Designing a minibinder against adenosine monophosphate-protein transferase

The target was a bacterial adenosine monophosphate-protein transferase.

Target sequence: MELHLVPIKKPAELNIILGQSHFIKTVEDLHEALVNAVPGIRFGLAFCEASGERLVRWSGTDEALIALARENALAIGAGHSFLIVLGNGFYPVNVLNAIKQVPEVCRIFCATANPVEVVIAESSQGRGILGVIDGSPPLGVEDEAGIAWRKEFLRRIGYKL

Starting binder sequence: SARDNLSPAQLQKARDMALDILELNAARAEKMNREQAAAFRREILQGFGYLPRRGFSQDEVQEVHRVFSDEFRRRGLQ

Structure prediction before any mutation:
């Protein structure tokens, strides 16, 4: 067995959602989940079929984002993985619950705009996603000033009231 | 463009929010190197998904994002 790090290639501002799903219906159900949750959402979506023709299946509302999703999904090369690339100004918090409700979705590995490296185990059978490296390790623990900033910021944007 | 769907009042509302968030965060960002500031900016942007809870439409949220990103860059914070 060999370990690989596969970097997600994307513009720095874009959020991605990486997960695992059990069936080809994934591309249609995730598309419906996204457009129903956020009117006008722009995204690209790719799903790696794990058997049969073993093709990257795709959908989306934006050609450039679809191309990014397909390229990254092929580079990851893990059967039954899916990747969503969200356009500028669209955020995972507004779609994650809808995605989690899709019956064939097994798990979500991350939802982030940070740089991501996908941790892959490869055997003679294929590739499996072990996890992700999402952004950087912590620099320390917040102090009282940091707590005050966090509380103010979250209330300023309406996350807390 | 999201801006094409916004009235002058909505554009001002979005601008006011963007500058308010920038002002809250600018001093902290100025103490960071470029990589830290870029990561900090990405973290701030994640919060914009919650602006609808303060009555912002999706088009207004995108305008907040655009103004914030432009001003953050204009101040040399990335």
């Amino acid at each position: 067995m060999e370990l690989h790090l596969v970097p997600i290639k994307k513009p720095a501002e874009l959020n991605i959602i990486l997960g695992q799903s059990h069936f080809i219906k994934t591309v249609e159900d995730l598309h419906e989940a996204l457009v129903n949750a956020v009117p006008g959402i722009r995204f690209g979506l790719a799903f790696c079929e794990a058997s049969g023709e073993r093709l990257v299946r795709w959908s989306g509302t934006d050609e450039a984002l679809i191309a990014l999703a397909r390229e990254n999904a092929l580079a990851i090369g893990a059967g039954h993985s899916f990747l969503i690339v969200l356009g500028n100004g669209f955020y995972p918090v507004n779609v994650l619950n809808a995605i989690k409700q899709v019956p064939e979705v097994c798990r979500i590995f991350c939802a982030t705009a940070n740089p991501v490296e996908v941790v892959i185990a490869e055997s003679s059978q294929g590739r499996g996603i072990l996890g992700v490296i999402d952004g950087s390790p912590p620099l320390g623990v917040e102090d009282e000033a940091g707590i005050a900033w966090r509380k103010e910021f979250l209330r300023r944007i309406g996350y807390k009231l | 463009s999201a801006r094409d769907n916004l009235s002058p009042a909505q554009l001002q509302k979005a601008r006011d929010m963007a500058l308010d968030i920038l002002e809250l965060n600018a001093a902290r960002a100025e103490k960071m190197n470029r990589e830290q500031a870029a990561a900090f900016r990405r973290e701030i942007l994640q919060g914009f998904g919650y602006l609808p809870r303060r009555g912002f439409s999706q088009d207004e949220v995108q305008e907040v994002h655009r103004v914030f990103s432009d001003e953050f860059r204009r101040r040399g914070l990335q």

All structures and binding outcomes described here were predicted by computer, and none was measured.

The first mutant carried Ala39Gly, in the binder's second helix, and was a better predicted binder than the starting design. It became the baseline, the best design so far, from which each new mutant was made and against which it was compared. Neither alanine nor glycine made a lasting contact with the target. Nearby, binder Arg42 gained packing against target Asn114, so the benefit may have been indirect.

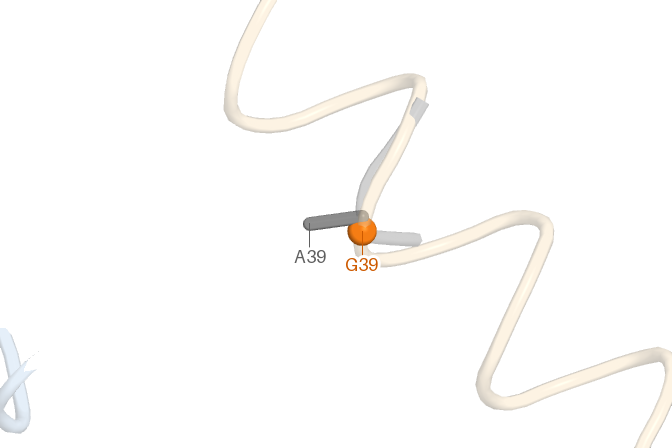
Ala39Gly, with the old side chain in gray and the new residue in orange; target residues are blue in close-ups, but none lies near enough to appear here. Here and below, any dashes link polar atoms that lie close in one sampled model; the description keeps to bonds found in a majority of the models.

Asp20Met + Phe48Gln gave a poorer predicted binder and was set aside. In helix 1, methionine still rested against target Arg156 but could not form the aspartate's salt bridge to it. In helix 2, binder Phe48 had packed against target Tyr91, whereas glutamine only grazed that residue and target Ile157. Losing either the charge pair or the aromatic contact could have been responsible.

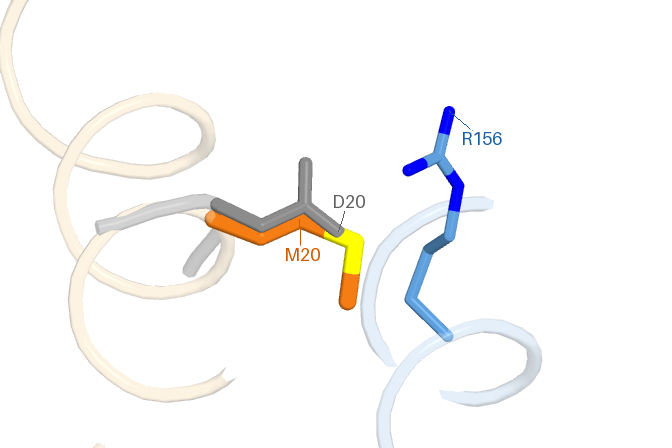
Asp20Met beside target Arg156.

With Ile21Leu + Gly49Phe, the design became a far poorer predicted binder, and the baseline stood. Binder Ile21 had lain against target Ile157, and the backbone of binder Gly49, in helix 2, had hydrogen-bonded to target Asn94. The mutant could not be placed reliably on the target, so its contacts were unknown. A large ring plausibly did not fit where the backbone approached so closely, although the leucine may also have contributed.

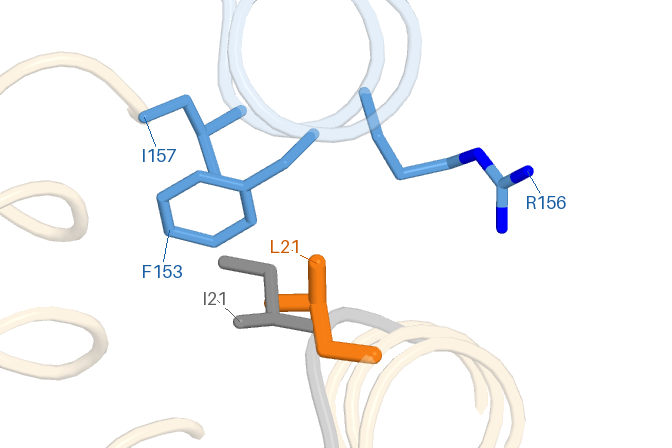
Ile21Leu with target Phe153, Arg156 and Ile157.

Leu24Asp + Arg53Thr was a poorer predicted binder and was dropped. In helix 1, Leu24 had nestled among target Glu152, Phe153 and Arg156. Aspartate formed a salt bridge with that arginine, but gave up the phenylalanine contact and put a negative charge beside the glutamate. In helix 2, Arg53 had only brushed target Gly158 and Tyr159, and threonine added a hydrogen bond to the Gly158 backbone. The new polar bonds apparently did not make up for what was lost.

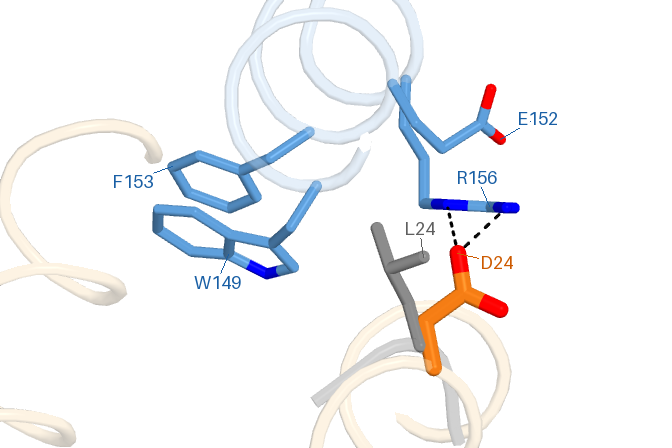
Leu24Asp among target Trp149, Glu152, Phe153 and Arg156.

Phe40Val + Arg41Val, both in helix 2, made a much poorer predicted binder and was not kept. The phenylalanine had packed against target Trp149, and the arginine had formed a salt bridge with target Glu13. Neither valine kept a stable contact, presumably because it was too short to reach. Binder Ile21 gained packing with target Phe153 and Arg156, but this did not compensate.

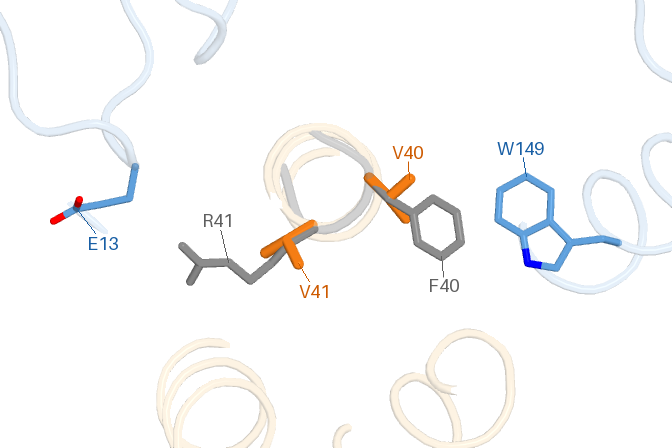
Phe40Val + Arg41Val with target Glu13 and Trp149.

The single substitution Tyr50Gly produced a poorer predicted binder, so tyrosine stayed. From helix 2, its ring had packed against target Val93, Ile157 and Tyr159, whereas glycine offered only a backbone hydrogen bond to Tyr159. Hydrogen bonds also rearranged elsewhere, but the likeliest cost was leaving this hydrophobic patch uncovered.

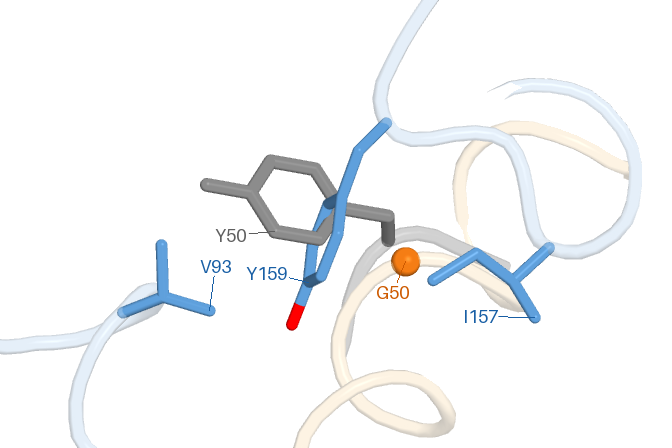
Tyr50Gly with target Val93, Ile157 and Tyr159.

Gly49Asn was a far poorer predicted binder and was rejected. Glycine's backbone had hydrogen-bonded to target Asn94, but with asparagine no dependable arrangement of the complex emerged. Since nothing else was changed, this strengthened the inference that binder position 49 had little room for a side chain, whether polar or hydrophobic.

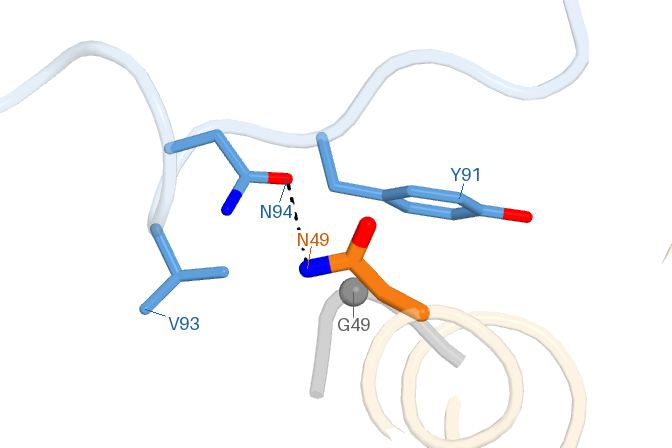
Gly49Asn with target Tyr91, Val93 and Asn94.

His65Asn, in helix 3, left predicted binding essentially unchanged, and the baseline kept its histidine. Asparagine preserved the hydrogen bonds to target Asn88 and Tyr91, suggesting that an amide could stand in for the polar ring. Packing against target Gly89 disappeared, as did the salt bridge between binder Arg41 and target Glu13, without evident net cost.

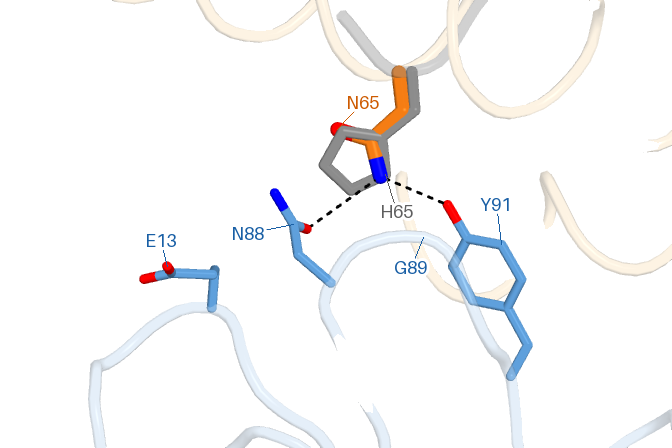
His65Asn with target Glu13, Asn88, Gly89 and Tyr91.

The Arg53Ile mutant was a poorer predicted binder and went no further. Arginine had only skimmed target Gly158 and Tyr159, while isoleucine packed against Gly158. The contacts did not explain the decline, a reminder that closer contact need not mean a better design.

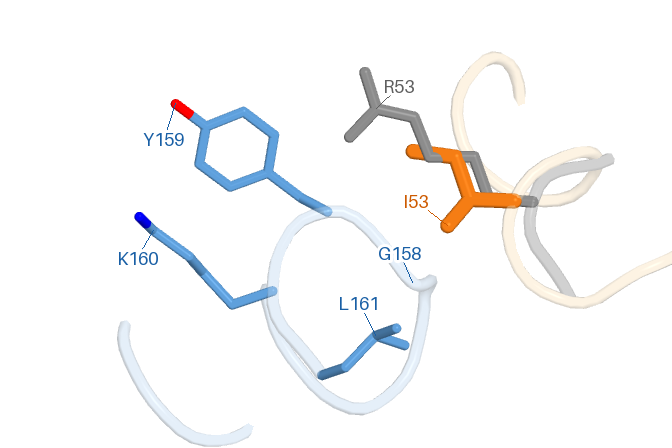
Arg53Ile near target Gly158, Tyr159, Lys160 and Leu161.

Asn25Ser, in helix 1, yielded a better predicted binder and joined Ala39Gly in the baseline. Serine kept the hydrogen bond that asparagine had made to target Trp149. Around it, binder Ile21 gained packing with target Phe153 and Arg156, and binder Ile44 with target Trp149. The smaller side chain may have let its hydrophobic neighbors settle against the target helix while still satisfying the same polar partner.

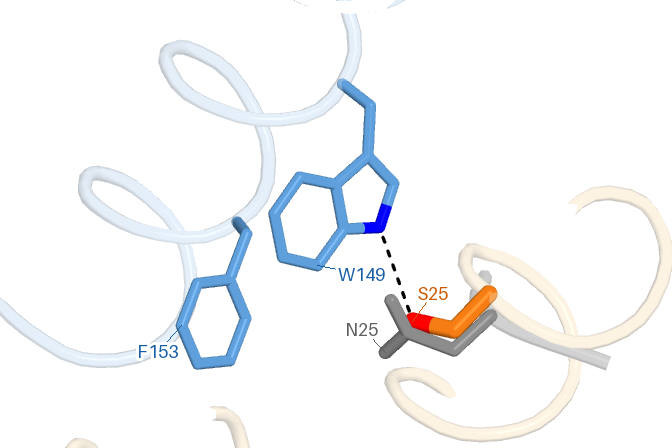
Asn25Ser with target Trp149 and Phe153.

Ile44Pro made the design a far poorer predicted binder and was discarded. Isoleucine had touched both target Trp149 and Phe153, but proline reached only Phe153. Binder Ser25 also lost its hydrogen bond to target Trp149, binder Arg41 its salt bridge to target Glu13, and binder Arg42 its packing with target Ala113. Proline lacks the amide hydrogen used in helical hydrogen bonding, so distortion of helix 2 was a reasonable explanation for these scattered losses.

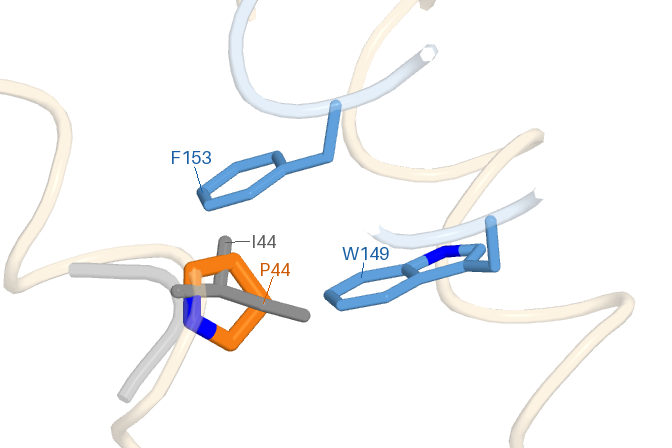
Ile44Pro with target Trp149 and Phe153.

Met17Glu + Arg42Tyr was a much poorer predicted binder, leaving the baseline in place. Binder position 17, in helix 1, made only glancing contact with target Arg156 before and after. At binder position 42, tyrosine still packed against target Ala113 and Asn114, but traded arginine's hydrogen bond to Asn114 for bonds to target Thr112 and the Ala113 backbone. Elsewhere, binder Ile21 lost its packing with target Arg156, and binder Phe48 with target Ile157. Those losses or the more negative charge may have mattered, but neither substitution could be singled out.

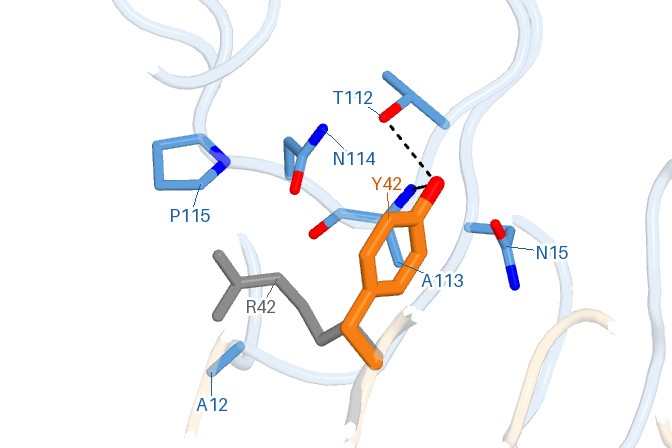
Arg42Tyr with target residues including Thr112, Ala113 and Asn114.

Combining Ile44Thr + Gln46Asn in helix 2 gave a poorer predicted binder, which was not retained. Threonine, smaller and more polar than isoleucine, kept contact with target Phe153 but lost target Trp149. Asparagine hydrogen-bonded to target Asn15, as glutamine had. The contacts pointed to reduced hydrophobic packing at binder position 44, though the pair could not prove it.

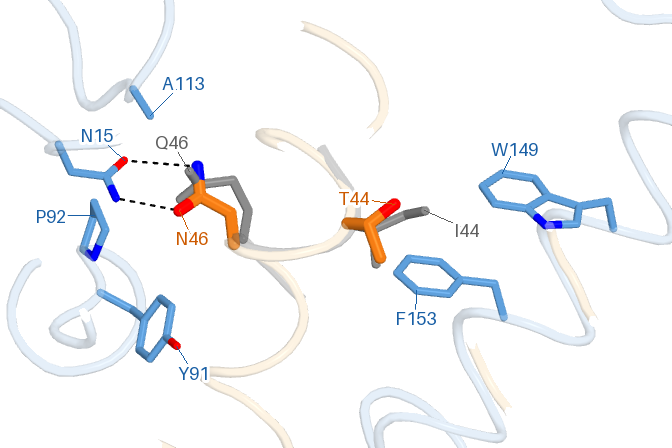
Ile44Thr + Gln46Asn with target residues including Asn15, Trp149 and Phe153.

Gln46Asn + Ser69Arg was a better predicted binder, and both substitutions entered the baseline. Asparagine again held the hydrogen bond to target Asn15. In helix 3, serine had scarcely reached target Glu13, whereas the longer arginine packed against it, plausibly helped by their opposite charges although no salt bridge was seen. Binder Val61 and His65 gained packing with target Tyr91, and binder Arg53 with target Gly158, while binder Arg54 lost its packing with target Ile157. Neither substitution was tested alone, so the credit belonged to the pair.

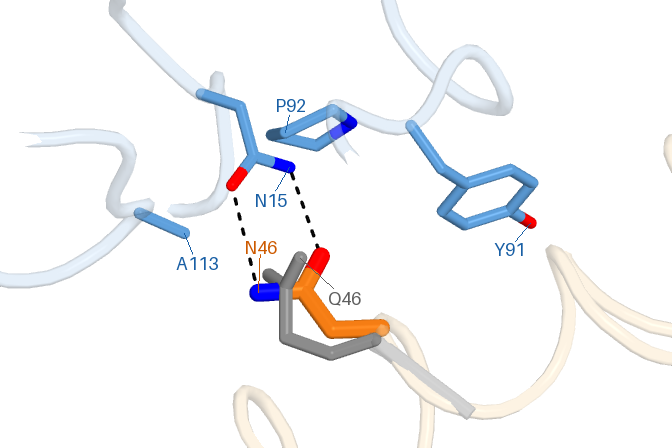
Gln46Asn with target Asn15, Tyr91, Pro92 and Ala113.

Leu24Ala resulted in a poorer predicted binder, and leucine remained. In the baseline it spanned target Trp149, Glu152, Phe153 and Arg156, of which alanine reached only the arginine. Together with the earlier aspartate mutant, this suggested that the site needed a hydrophobic side chain long enough to meet the aromatic rings.

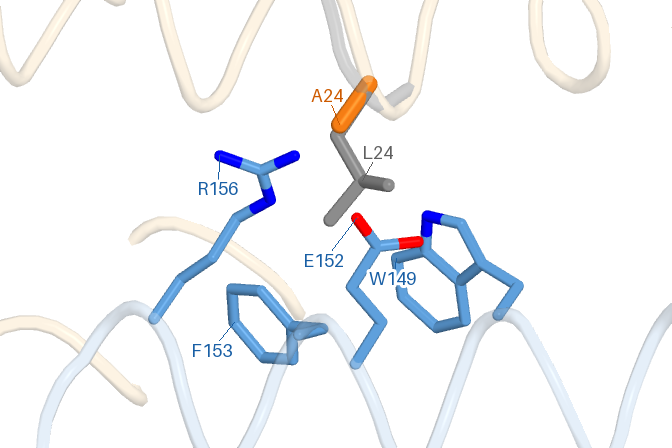
Leu24Ala among target Trp149, Glu152, Phe153 and Arg156.

With Ile21Gln, the mutant was a far poorer predicted binder and was dropped. Isoleucine had packed against target Phe153, Arg156 and Ile157, but glutamine retained only Phe153. Binder Arg53 also lost its packing with target Gly158. A polar amide was probably ill suited to this largely nonpolar surface, where it would shed water without gaining a hydrogen bond.

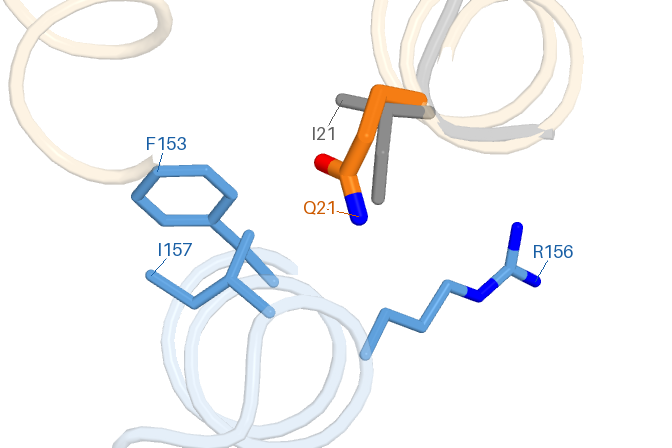
Ile21Gln with target Phe153, Arg156 and Ile157.

Ser25Asp + Asn46Glu produced a much poorer predicted binder, so the baseline was unchanged. The respective hydrogen bonds to target Trp149 and Asn15 both survived. However, binder Ile44, Phe48 and Arg53 lost packing with target Trp149, Ile157 and Gly158, respectively. Carboxylates are costly to bury, and one or both may have unsettled the surrounding interface despite having a bonding partner.

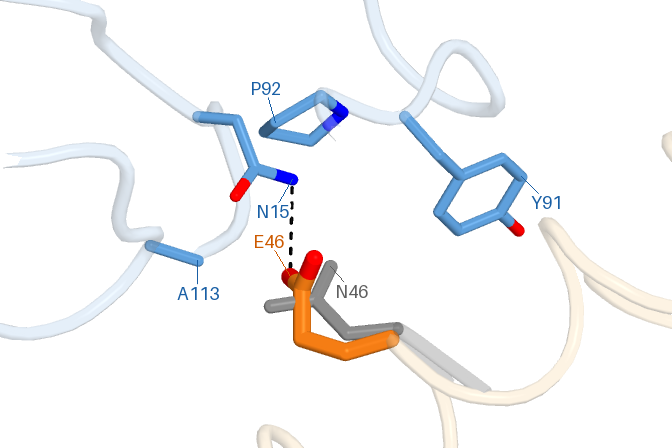
Asn46Glu with target Asn15, Tyr91, Pro92 and Ala113.

Gly49Ser was a far poorer predicted binder, and glycine was kept. Serine pressed against target Tyr91, and the backbone hydrogen bond to target Asn94 disappeared. On either side, binder Phe48 lost its packing with target Tyr91, and binder Tyr50 with target Val93. Even this small side chain seemed to wedge the surfaces apart, consistent with the asparagine and phenylalanine mutants.

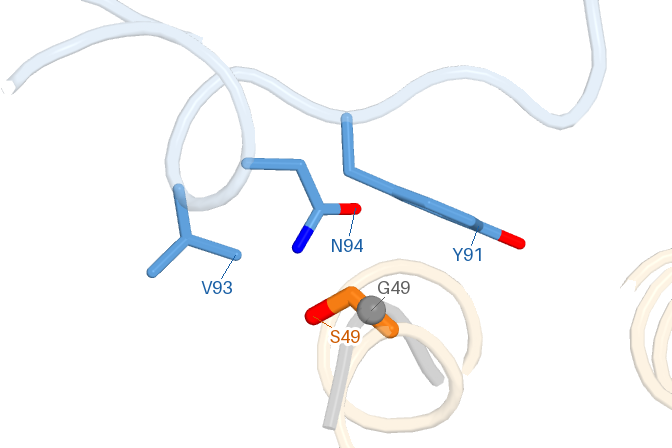
Gly49Ser with target Tyr91, Val93 and Asn94.

The helix 2 pair Asn46Ile + Leu51Val gave a much poorer predicted binder and was not adopted. Isoleucine could not replace asparagine's hydrogen bond and made only marginal contact with target Asn15, Tyr91 and Ala113. Valine kept leucine's packing against target Ile157 and added a bond between their backbones. In helix 3, binder Gln62 lost its contacts with target Gly89, and binder Arg69 its packing with target Glu13. The missing hydrogen bond at binder position 46 was a plausible cause, but it was not isolated.

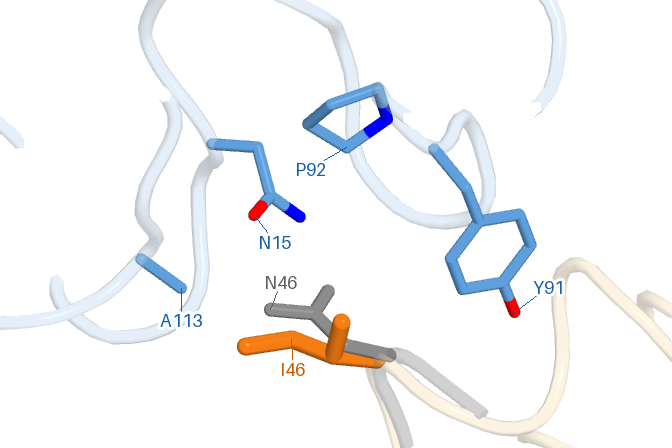
Asn46Ile with target Asn15, Tyr91, Pro92 and Ala113.

The best design overall carried Asn25Ser + Ala39Gly + Gln46Asn + Ser69Arg. It was a far better predicted binder than the starting design, and its interface was modelled with confidence.

Final binder sequence: SARDNLSPAQLQKARDMALDILELSAARAEKMNREQAAGFRREILNGFGYLPRRGFSQDEVQEVHRVFRDEFRRRGLQ

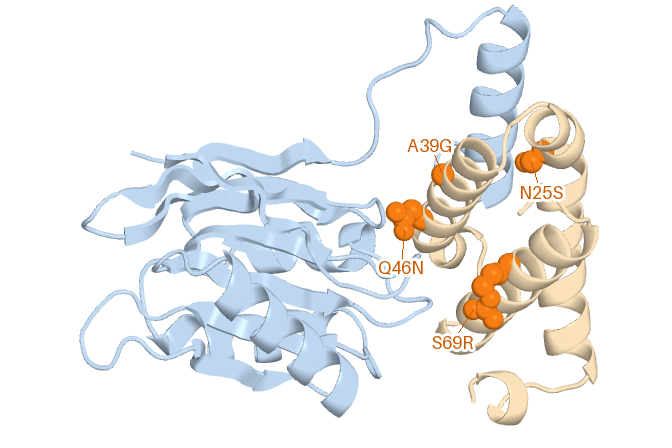
The whole final complex, with the target in pale blue, the binder in pale orange and the side chains that differ from the start as orange spheres.

The predictions favored a binder that covered the target's Trp149, Phe153 and Ile157 with substantial hydrophobic side chains. Binder Ile21, Leu24 and Ile44 did this, supported by Phe40 and Leu51, while the rings of binder Phe48 and Tyr50 extended the coverage to target Tyr91, Val93 and Tyr159. Between those rings, binder position 49 called for glycine, with its backbone bonded to target Asn94.

Around this core, the predictions favored small, neutral hydrogen-bonding residues: serine at binder position 25 for target Trp149, and asparagine at binder position 46 for target Asn15, the latter in combination with binder Arg69 beside target Glu13. Glycine was preferred to alanine at binder position 39, and position 65 accepted either histidine or asparagine. The best design also kept binder Asp20 paired with target Arg156, and binder Arg41, Arg42 and Arg53 facing target Glu13, Asn114 and Gly158, respectively, although of these only Arg53 was substituted alone.

The predictions argued against adding a side chain at binder position 49, putting proline at 44, and shrinking the hydrophobic core residues or making them polar. With less certainty, since the evidence came from paired substitutions, they also disfavored acidic residues at binder positions 24, 25 and 46, and a nonpolar residue at 46.